# Nanobody variants against acyl carrier protein

The target was acyl carrier protein from Actinomycetes: MGSPVPPSRPEPLTQPDPLTQTRPPGPPGRAEVIGMLAGFGDRGTGEVGETLDSLELTWLITQVEQRYGVELDLSDEVFAHMGTVTGAVDTLARVLPGASGHG

The starting nanobody, numbered sequentially along its chain: QVQLQESGGGLVQAGGSLRLSCAGSGRTESINFMAWFRQAPGKEREFVSSIYIRSGYTVYRDSVKGRFTIARDNAANAVYLQMNSLKPEDTAVYYCAAALRGEQDSYWGQGTQVTVSS

In silico complex, binder last:
Amino acid sequence: MGSPVPPSRPEPLTQPDPLTQTRPPGPPGRAEVIGMLAGFGDRGTGEVGETLDSLELTWLITQVEQRYGVELDLSDEVFAHMGTVTGAVDTLARVLPGASGHG
Amino acid sequence: QVQLQESGGGLVQAGGSLRLSCAGSGRTESINFMAWFRQAPGKEREFVSSIYIRSGYTVYRDSVKGRFTIARDNAANAVYLQMNSLKPEDTAVYYCAAALRGEQDSYWGQGTQVTVSS
């Protein structure tokens, strides 16, 4: 049974559309999150601080939803835990592998 | 730079509708991302909705989905927030915020009061 990373998620060949967003990529790592945040203001990755202000966090959420084709739950709890790069990476790792876009 | 001016706030009855507008002046072609935030009395400021200008992609806080719509006003270099089915808990000062290409700083309006009476 020992395999490399097994593809346990369904991965249909359907193209993305508003009703079928079932192709979750793997969660972004720290470098990828910093890269998305660097797009805020077209700054260098070295200029991305650990603490995210409210608009930076909203920008990150937008980038993640578009890139991964998912709709994130945007509750108070999510905002409380995604105020840092570290918190964002951890939160996204928990939610993206099972994300569902059902309305 | 950019200056943002909110308008459209006011007093409205529960169940009613209101449209907020956020107009930018200055280097508005550089704006690539706009958002609405709100702050109710005694509460922390919270995200409401955002729009990525070039793609039109929108994001909404869970509590406003299906009631609020953010959209770009193609003619005015502005965004608006259509607020339907208003509830007293929507009472807050609403702030418009923008991010510009090539700048790290966020730009914020001074806020507009929305009061929803029971």

All structures were computer models, and every effect on binding was predicted from them rather than measured.

## S to K at position 55, Y to R at position 57

In the binder's CDR2, S55 grazed target Q66, while Y57 lay against target T62, E65 and Q66 and hydrogen-bonded to E65. The variant was strongly disfavored by the calculation and could not be placed reliably, leaving the starting design as the current lead. Positive charge might seem suited to target E65, but it may have been a poor substitute for the ring's broad contact.

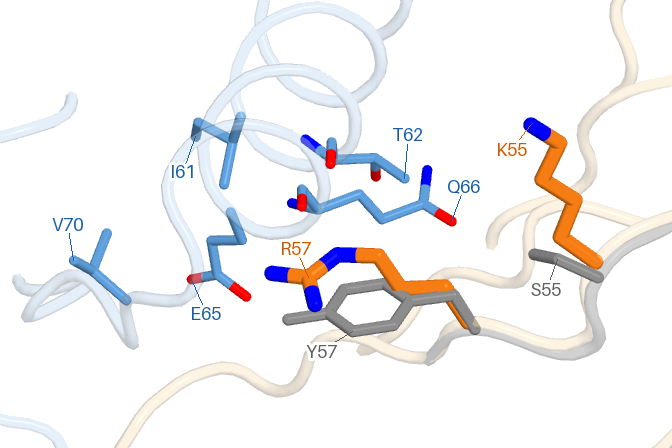
The swaps to K55 and R57, overlaid on the lead's pose near target T62, E65 and Q66, with old side chains gray, new ones orange and target residues blue. Throughout, dashed lines are the polar contacts of just the one model drawn; the text goes by what most predictions agree on, which may be fewer bonds.

## L to I at position 100, G to Y at position 102, S to H at position 106

In CDR3, the backbone of G102 hydrogen-bonded to target G41 and D42. Binder L100 brushed target G41, and binder S106 skimmed target F40, D53 and L55. The prediction was a large loss, with no dependable binding geometry. Glycine permits backbone shapes that tyrosine resists, which may have mattered.

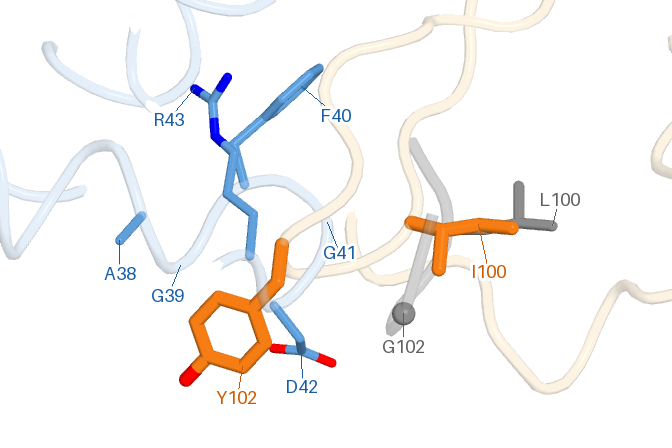
The swaps to Y102 and I100, overlaid on the lead's pose near target F40, G41 and D42.

## N to W at position 32, S to Y at position 50, L to G at position 100

Contacts here were faint: binder N32 with target W59, binder S50 with target T58 and T62, and binder L100 with target G41. The variant came out far behind in the prediction, and its placement was uncertain. The added rings may have crowded the target's helix.

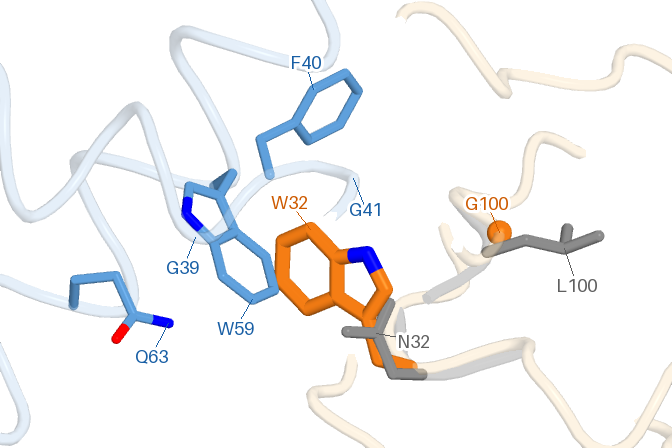
The swaps to W32 and G100, overlaid on the lead's pose near target G41 and W59.

## Y to L at position 57, G to R at position 102

Binder Y57 covered target T62, E65 and Q66, and binder G102 bonded to the target's G41–D42 loop. These swaps were predicted to diminish binding sharply, and no trustworthy complex emerged. Leucine cannot reproduce tyrosine's hydrogen bond to target E65, though the arginine could equally have been responsible.

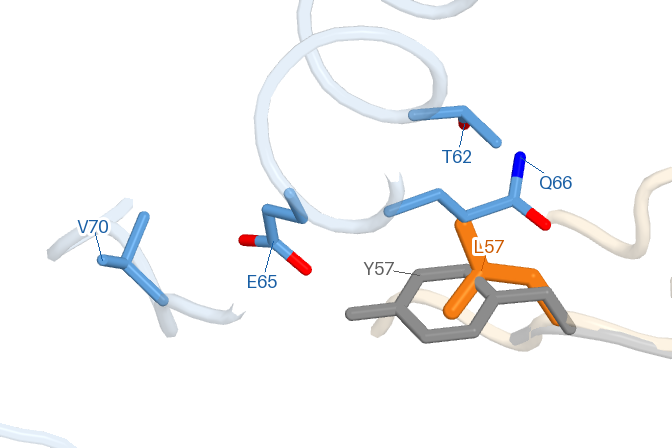
The swap to L57, overlaid on the lead's pose near target T62, E65 and Q66.

## Y to N at position 52, Y to I at position 57, G to A at position 102

Binder Y52 rested on target W59, binder Y57 bonded to target E65, and binder G102 held the target's loop. The combination was predicted to be highly deleterious and gave no clear docking arrangement. Removing both CDR2 rings probably cost contact with the target's helix.

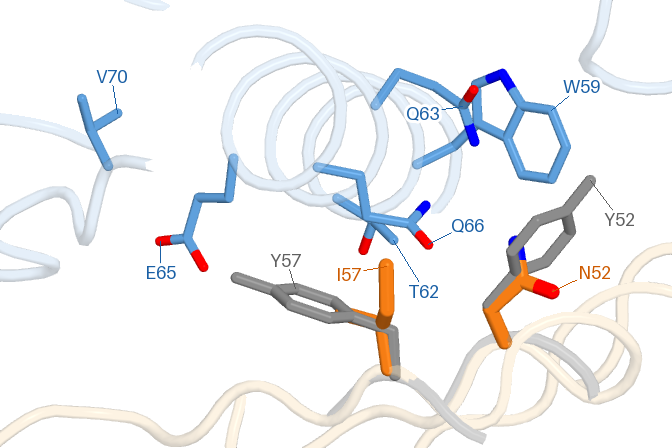
The swaps to I57 and N52, overlaid on the lead's pose near target W59, T62 and E65.

## Y to I at position 52, R to L at position 101, E to D at position 103

Binder Y52 leaned on target W59. In CDR3, R101 grazed target D42, and E103 shared a backbone hydrogen bond with target G41. This variant came out behind in the prediction.

Binder I52 met target T62 instead, and binder S50 gained a hydrogen bond to that threonine. However, binder L101 found no steady partner, binder D103 only brushed target G41, and binder G102 lost its bond to target D42. A looser hold on the loop may have outweighed the new contacts.

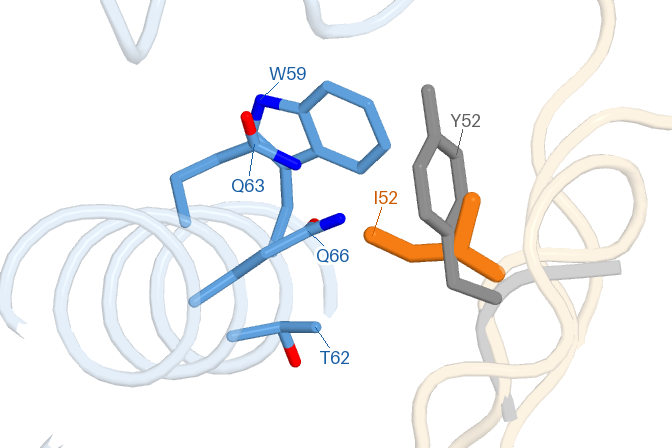
The swap to I52 near target W59 and T62.

## S to T at position 55, L to Y at position 100

Binder S55 and L100 made only glancing contact with target Q66 and G41, respectively. The calculation heavily disfavored the pair, and the binder's position was unresolved. Such faint original contacts did not explain the result.

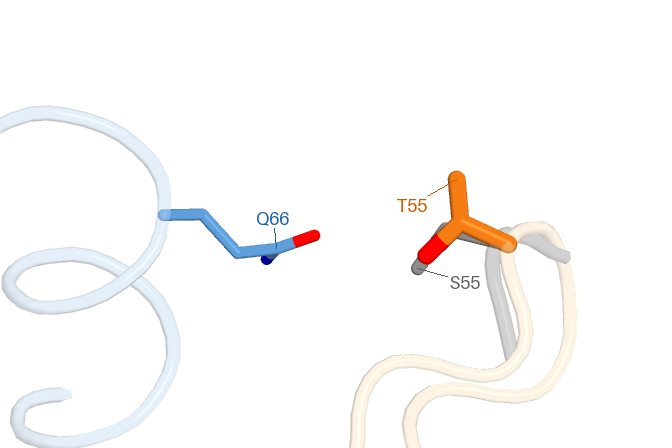
The swap to T55, overlaid on the lead's pose near target Q66.

## A to G at position 99, E to D at position 103

In CDR3, A99 nestled against target F40, and E103 bonded to the backbone of target G41. A large predicted loss followed. Binder D103 kept that bond, but binder G99 only skimmed target F40 and L55. The missing methyl group was a plausible cause, although this variant did not isolate it.

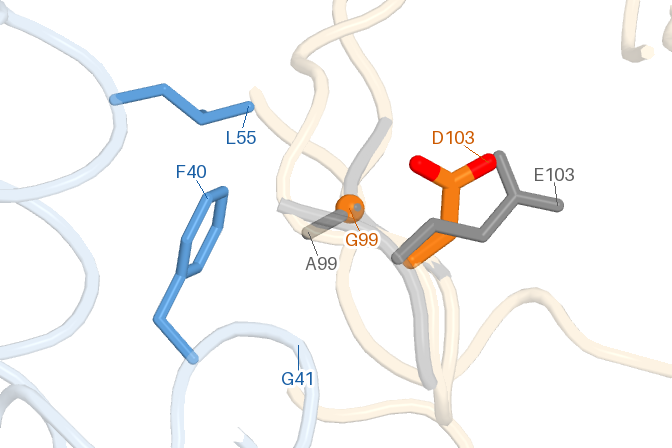
The swaps to G99 and D103 near target F40, G41 and L55.

## F to L at position 33, V to T at position 59, R to P at position 101

F33, in CDR1, lay against target L55, T58, W59 and T62. Binder V59 also met target T62, and binder R101 brushed target D42. The variant fell far behind in the prediction and lacked a reliable pose. Proline may have distorted CDR3, but the swaps could not be separated.

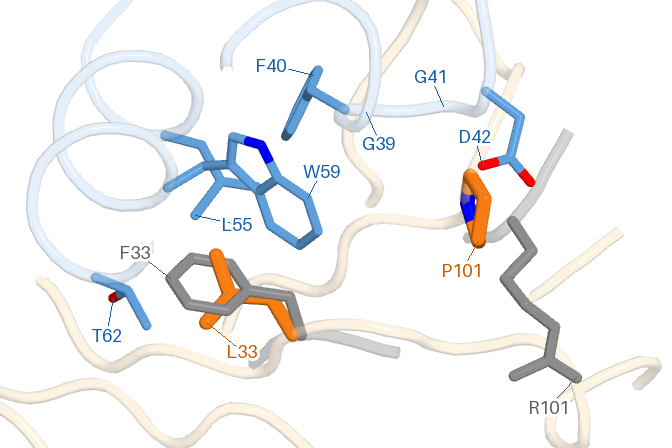
The swaps to L33 and P101, overlaid on the lead's pose near target D42, L55 and W59.

## F to Y at position 33

Binder F33 sat among target L55, T58, W59 and T62. Adding a hydroxyl was predicted to be severely deleterious, with no convincing complex formed. This largely nonpolar site probably offered the polar group too little room or no bonding partner.

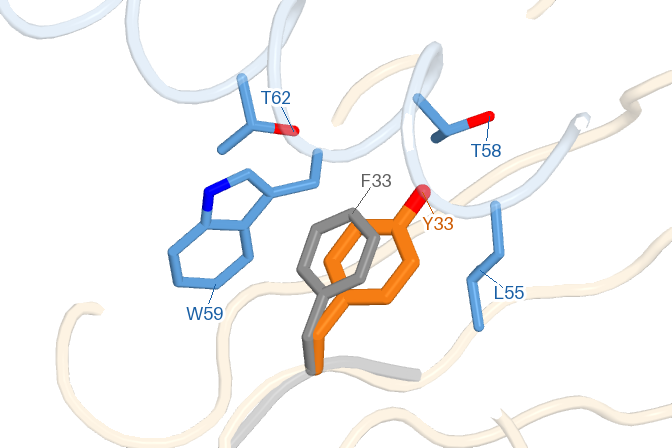
The swap to Y33, overlaid on the lead's pose near target L55, T58, W59 and T62.

## A to T at position 99

The methyl group of binder A99 touched target F40. Threonine brought a steep predicted loss and left the docking uncertain. Together with the earlier glycine variant, this suggested a snug site suited to a small nonpolar side chain.

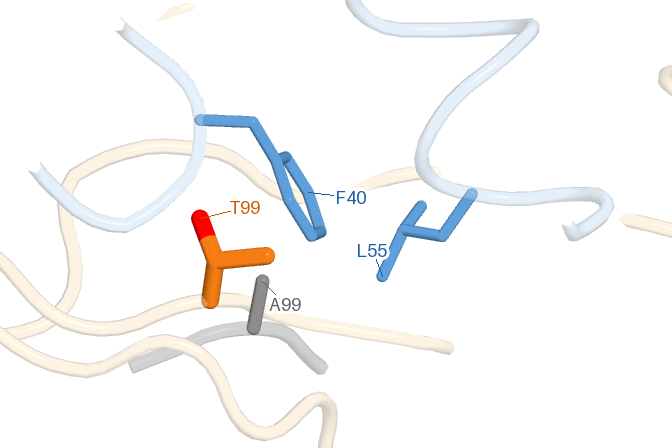
The swap to T99 near target F40 and L55.

## V to T at position 59, E to D at position 103

Binder V59 rested against target T62, while binder E103 bonded to the backbone of target G41. The variant was strongly disfavored by the calculation, which found no credible placement. Threonine resembles valine in shape, so its polarity may have hurt, but the aspartate could also have contributed.

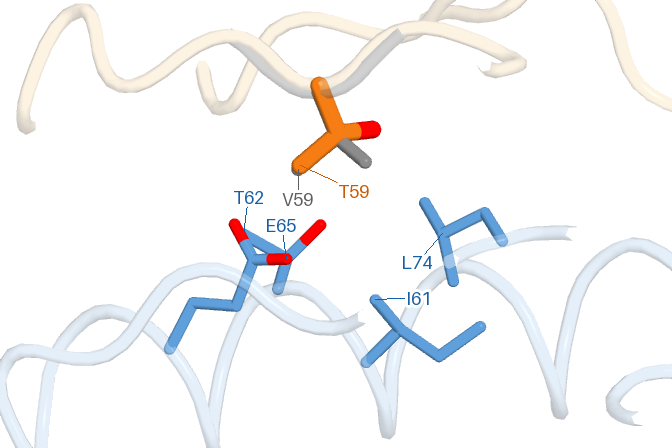
The swap to T59, overlaid on the lead's pose near target T62 and E65.

## V to I at position 59, G to I at position 102

Binder V59 contacted target T62, and the backbone of binder G102 engaged target G41 and D42. Predicted binding dropped sharply, and the pose was unreliable. Every replacement of this glycine had now fared badly, hinting at a tight turn, though always alongside other swaps.

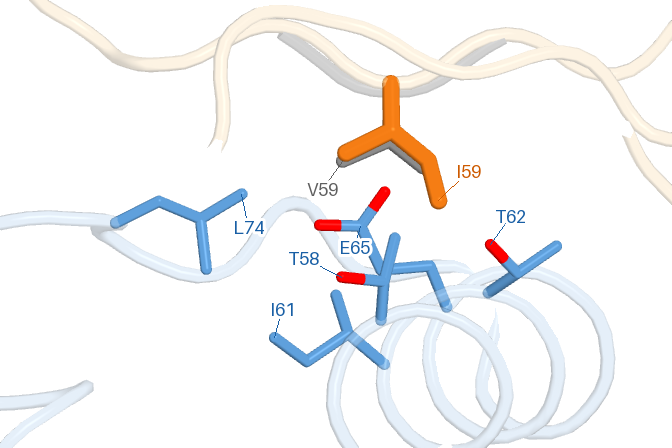
The swap to I59, overlaid on the lead's pose near target T58, T62 and E65.

## E to S at position 103

Binder E103 held target G41 through its backbone alone. Serine came out ahead in the prediction, and this variant became the current lead.

Binder S103 only grazed target G41, while binder S106 gained a hydrogen bond to target D53. Shedding negative charge near target D42 may have helped. That would fit the losing variants with aspartate here, which kept the charge.

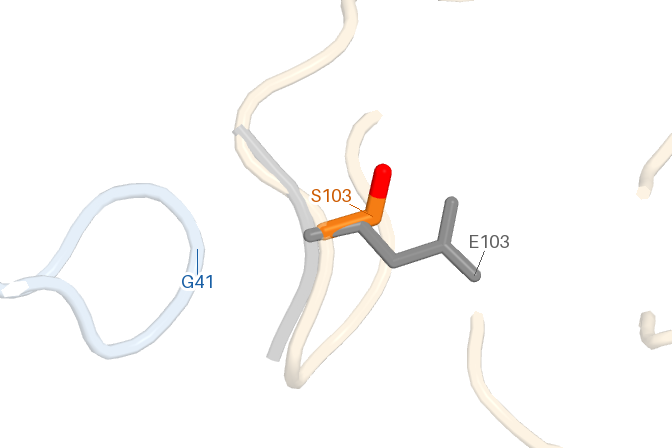
The swap to S103 near target G41.

## F to I at position 33, Y to L at position 52

Binder F33 spanned target L55, T58, W59 and T62, and binder Y52 also met target W59. The pair was predicted to boost binding and joined S103 in the current lead.

Binder I33 kept close contact only with target W59, while binder L52 reached both W59 and T62. Binder Q104 gained a hydrogen bond to target R43, but binder V59 lost contact with target E65, and binder S106 lost its bond to target D53. The smaller nonpolar side chains may have fitted around the tryptophan better as a pair.

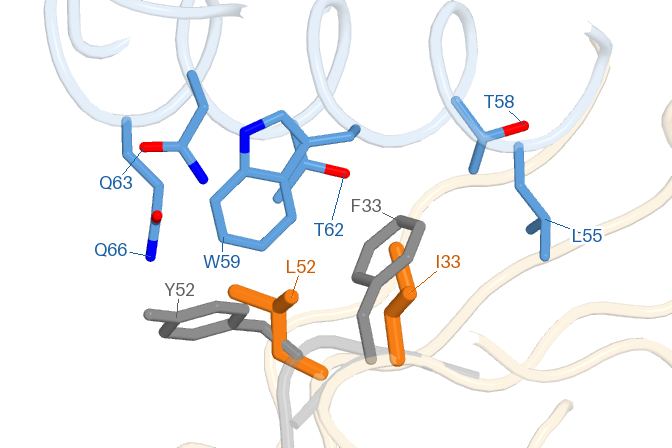
The swaps to L52 and I33 near target W59 and T62.

## I to L at position 33, Q to T at position 104

Binder I33 touched target W59, and binder Q104 lay along target R43 and hydrogen-bonded to it. The swaps were predicted to be about neutral and were not kept. Binder L33 and A99 now met target L55, while binder T104 only brushed target F40, G41 and R43. The gained and lost contacts may have balanced.

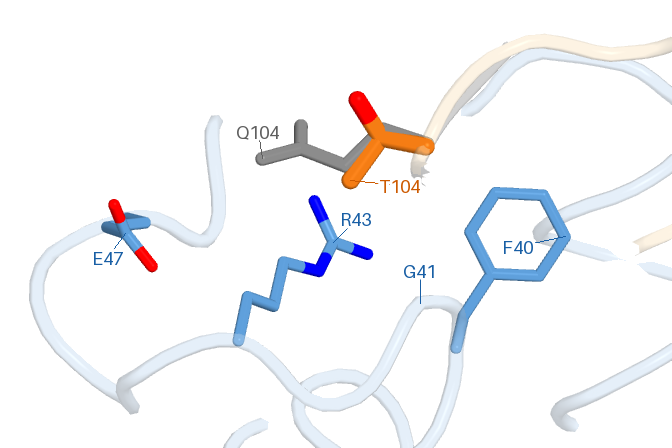
The swap to T104 near target F40, G41 and R43.

## I to L at position 33

In the current lead, binder I33 still rested on target W59. Leucine alone left the prediction essentially unchanged, so isoleucine stayed. Binder L33 kept that contact, binder V59 regained target E65, and binder Q104 lost its bond to target R43. Alongside binder L52, either isomer apparently served.

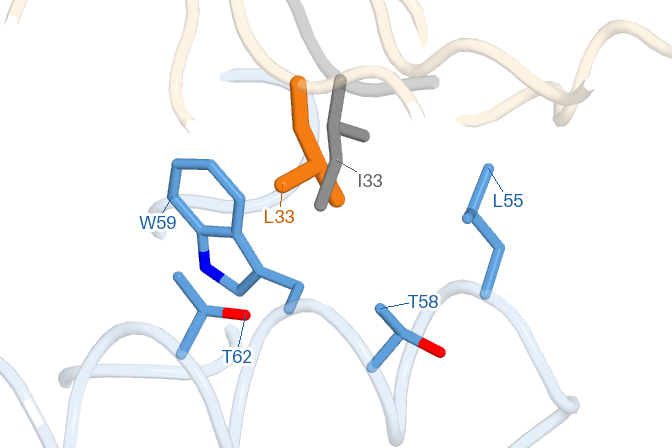
The swap to L33 near target L55 and W59.

## N to R at position 32, S to N at position 55, Q to T at position 104

Binder N32 now lay against target W59, binder S55 grazed target Q66, and binder Q104 bonded to target R43. The calculation favored this variant, and all three swaps entered the current lead.

Binder R32 kept the contact with target W59, adding a salt bridge to target D42 and a hydrogen bond to the backbone of target G39. Binder N55 hydrogen-bonded to target Q66, and binder T104 settled against target F40 and R43. The new polar bonds offered a likely explanation, since threonine at 104 had earlier been part of a neutral variant, but no swap was tested alone.

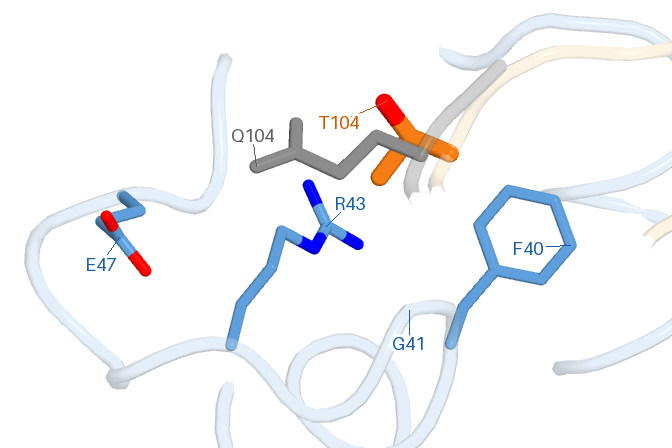
The swap to T104 near target F40, G41 and R43.

## I to H at position 33, L to A at position 52, A to V at position 98

Binder I33 now only skimmed target T58, W59 and T62, whereas binder L52 pressed against the latter two. In CDR3, A98 brushed target L55. The result was a large predicted loss without a dependable pose, and the current lead stood. A polar ring and a shortened side chain may have spoiled the nonpolar cover over target W59.

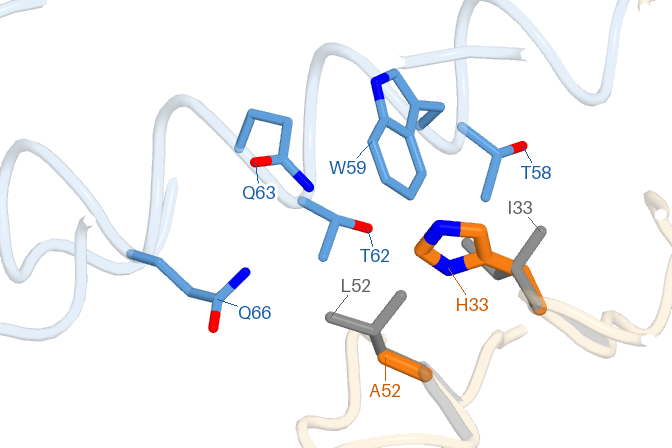
The swaps to H33 and A52, overlaid on the lead's pose near target T58, W59 and T62.

## What the predictions favor against this target

The best design carried R32, I33, L52, N55, S103 and T104. It came out far ahead of the start in the prediction, with a confidently modelled interface.

Its sequence: QVQLQESGGGLVQAGGSLRLSCAGSGRTESIRIMAWFRQAPGKEREFVSSILIRNGYTVYRDSVKGRFTIARDNAANAVYLQMNSLKPEDTAVYYCAAALRGSTDSYWGQGTQVTVSS

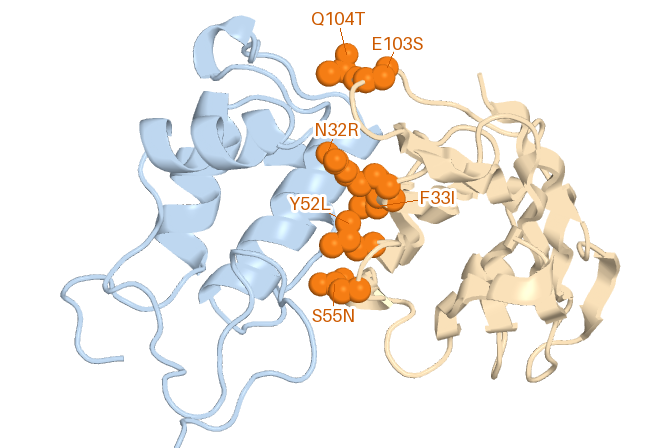
The final complex, with the target pale blue, the binder pale orange and side chains that differ from the start as orange spheres.

Along the target's helix around W59 and T62, the predictions favored nonpolar binder side chains: isoleucine or leucine at 33 paired with leucine at 52, and valine retained at 59. Binder Y57 and N55 supplied hydrogen bonds to target E65 and Q66.

Around the target's G39–R43 stretch, they favored a long, positive side chain at binder position 32, within reach of target D42. In CDR3, they favored alanine at 99, glycine at 102 and uncharged serine at 103, with threonine accommodated at 104.

The binder's framework also carried the interface, although it was never varied. Its F37, F47 and W108 covered target S54, L55, T58 and F79 between them, and its R61 and K65 formed salt bridges with target D76 and E71.

The clearest swaps to avoid were F to Y at position 33 and A to T at position 99, each a large predicted loss alone. Replacing binder Y57, V59, L100 or G102, or placing aspartate at 103, was also disfavored, but only ever in combination with other swaps.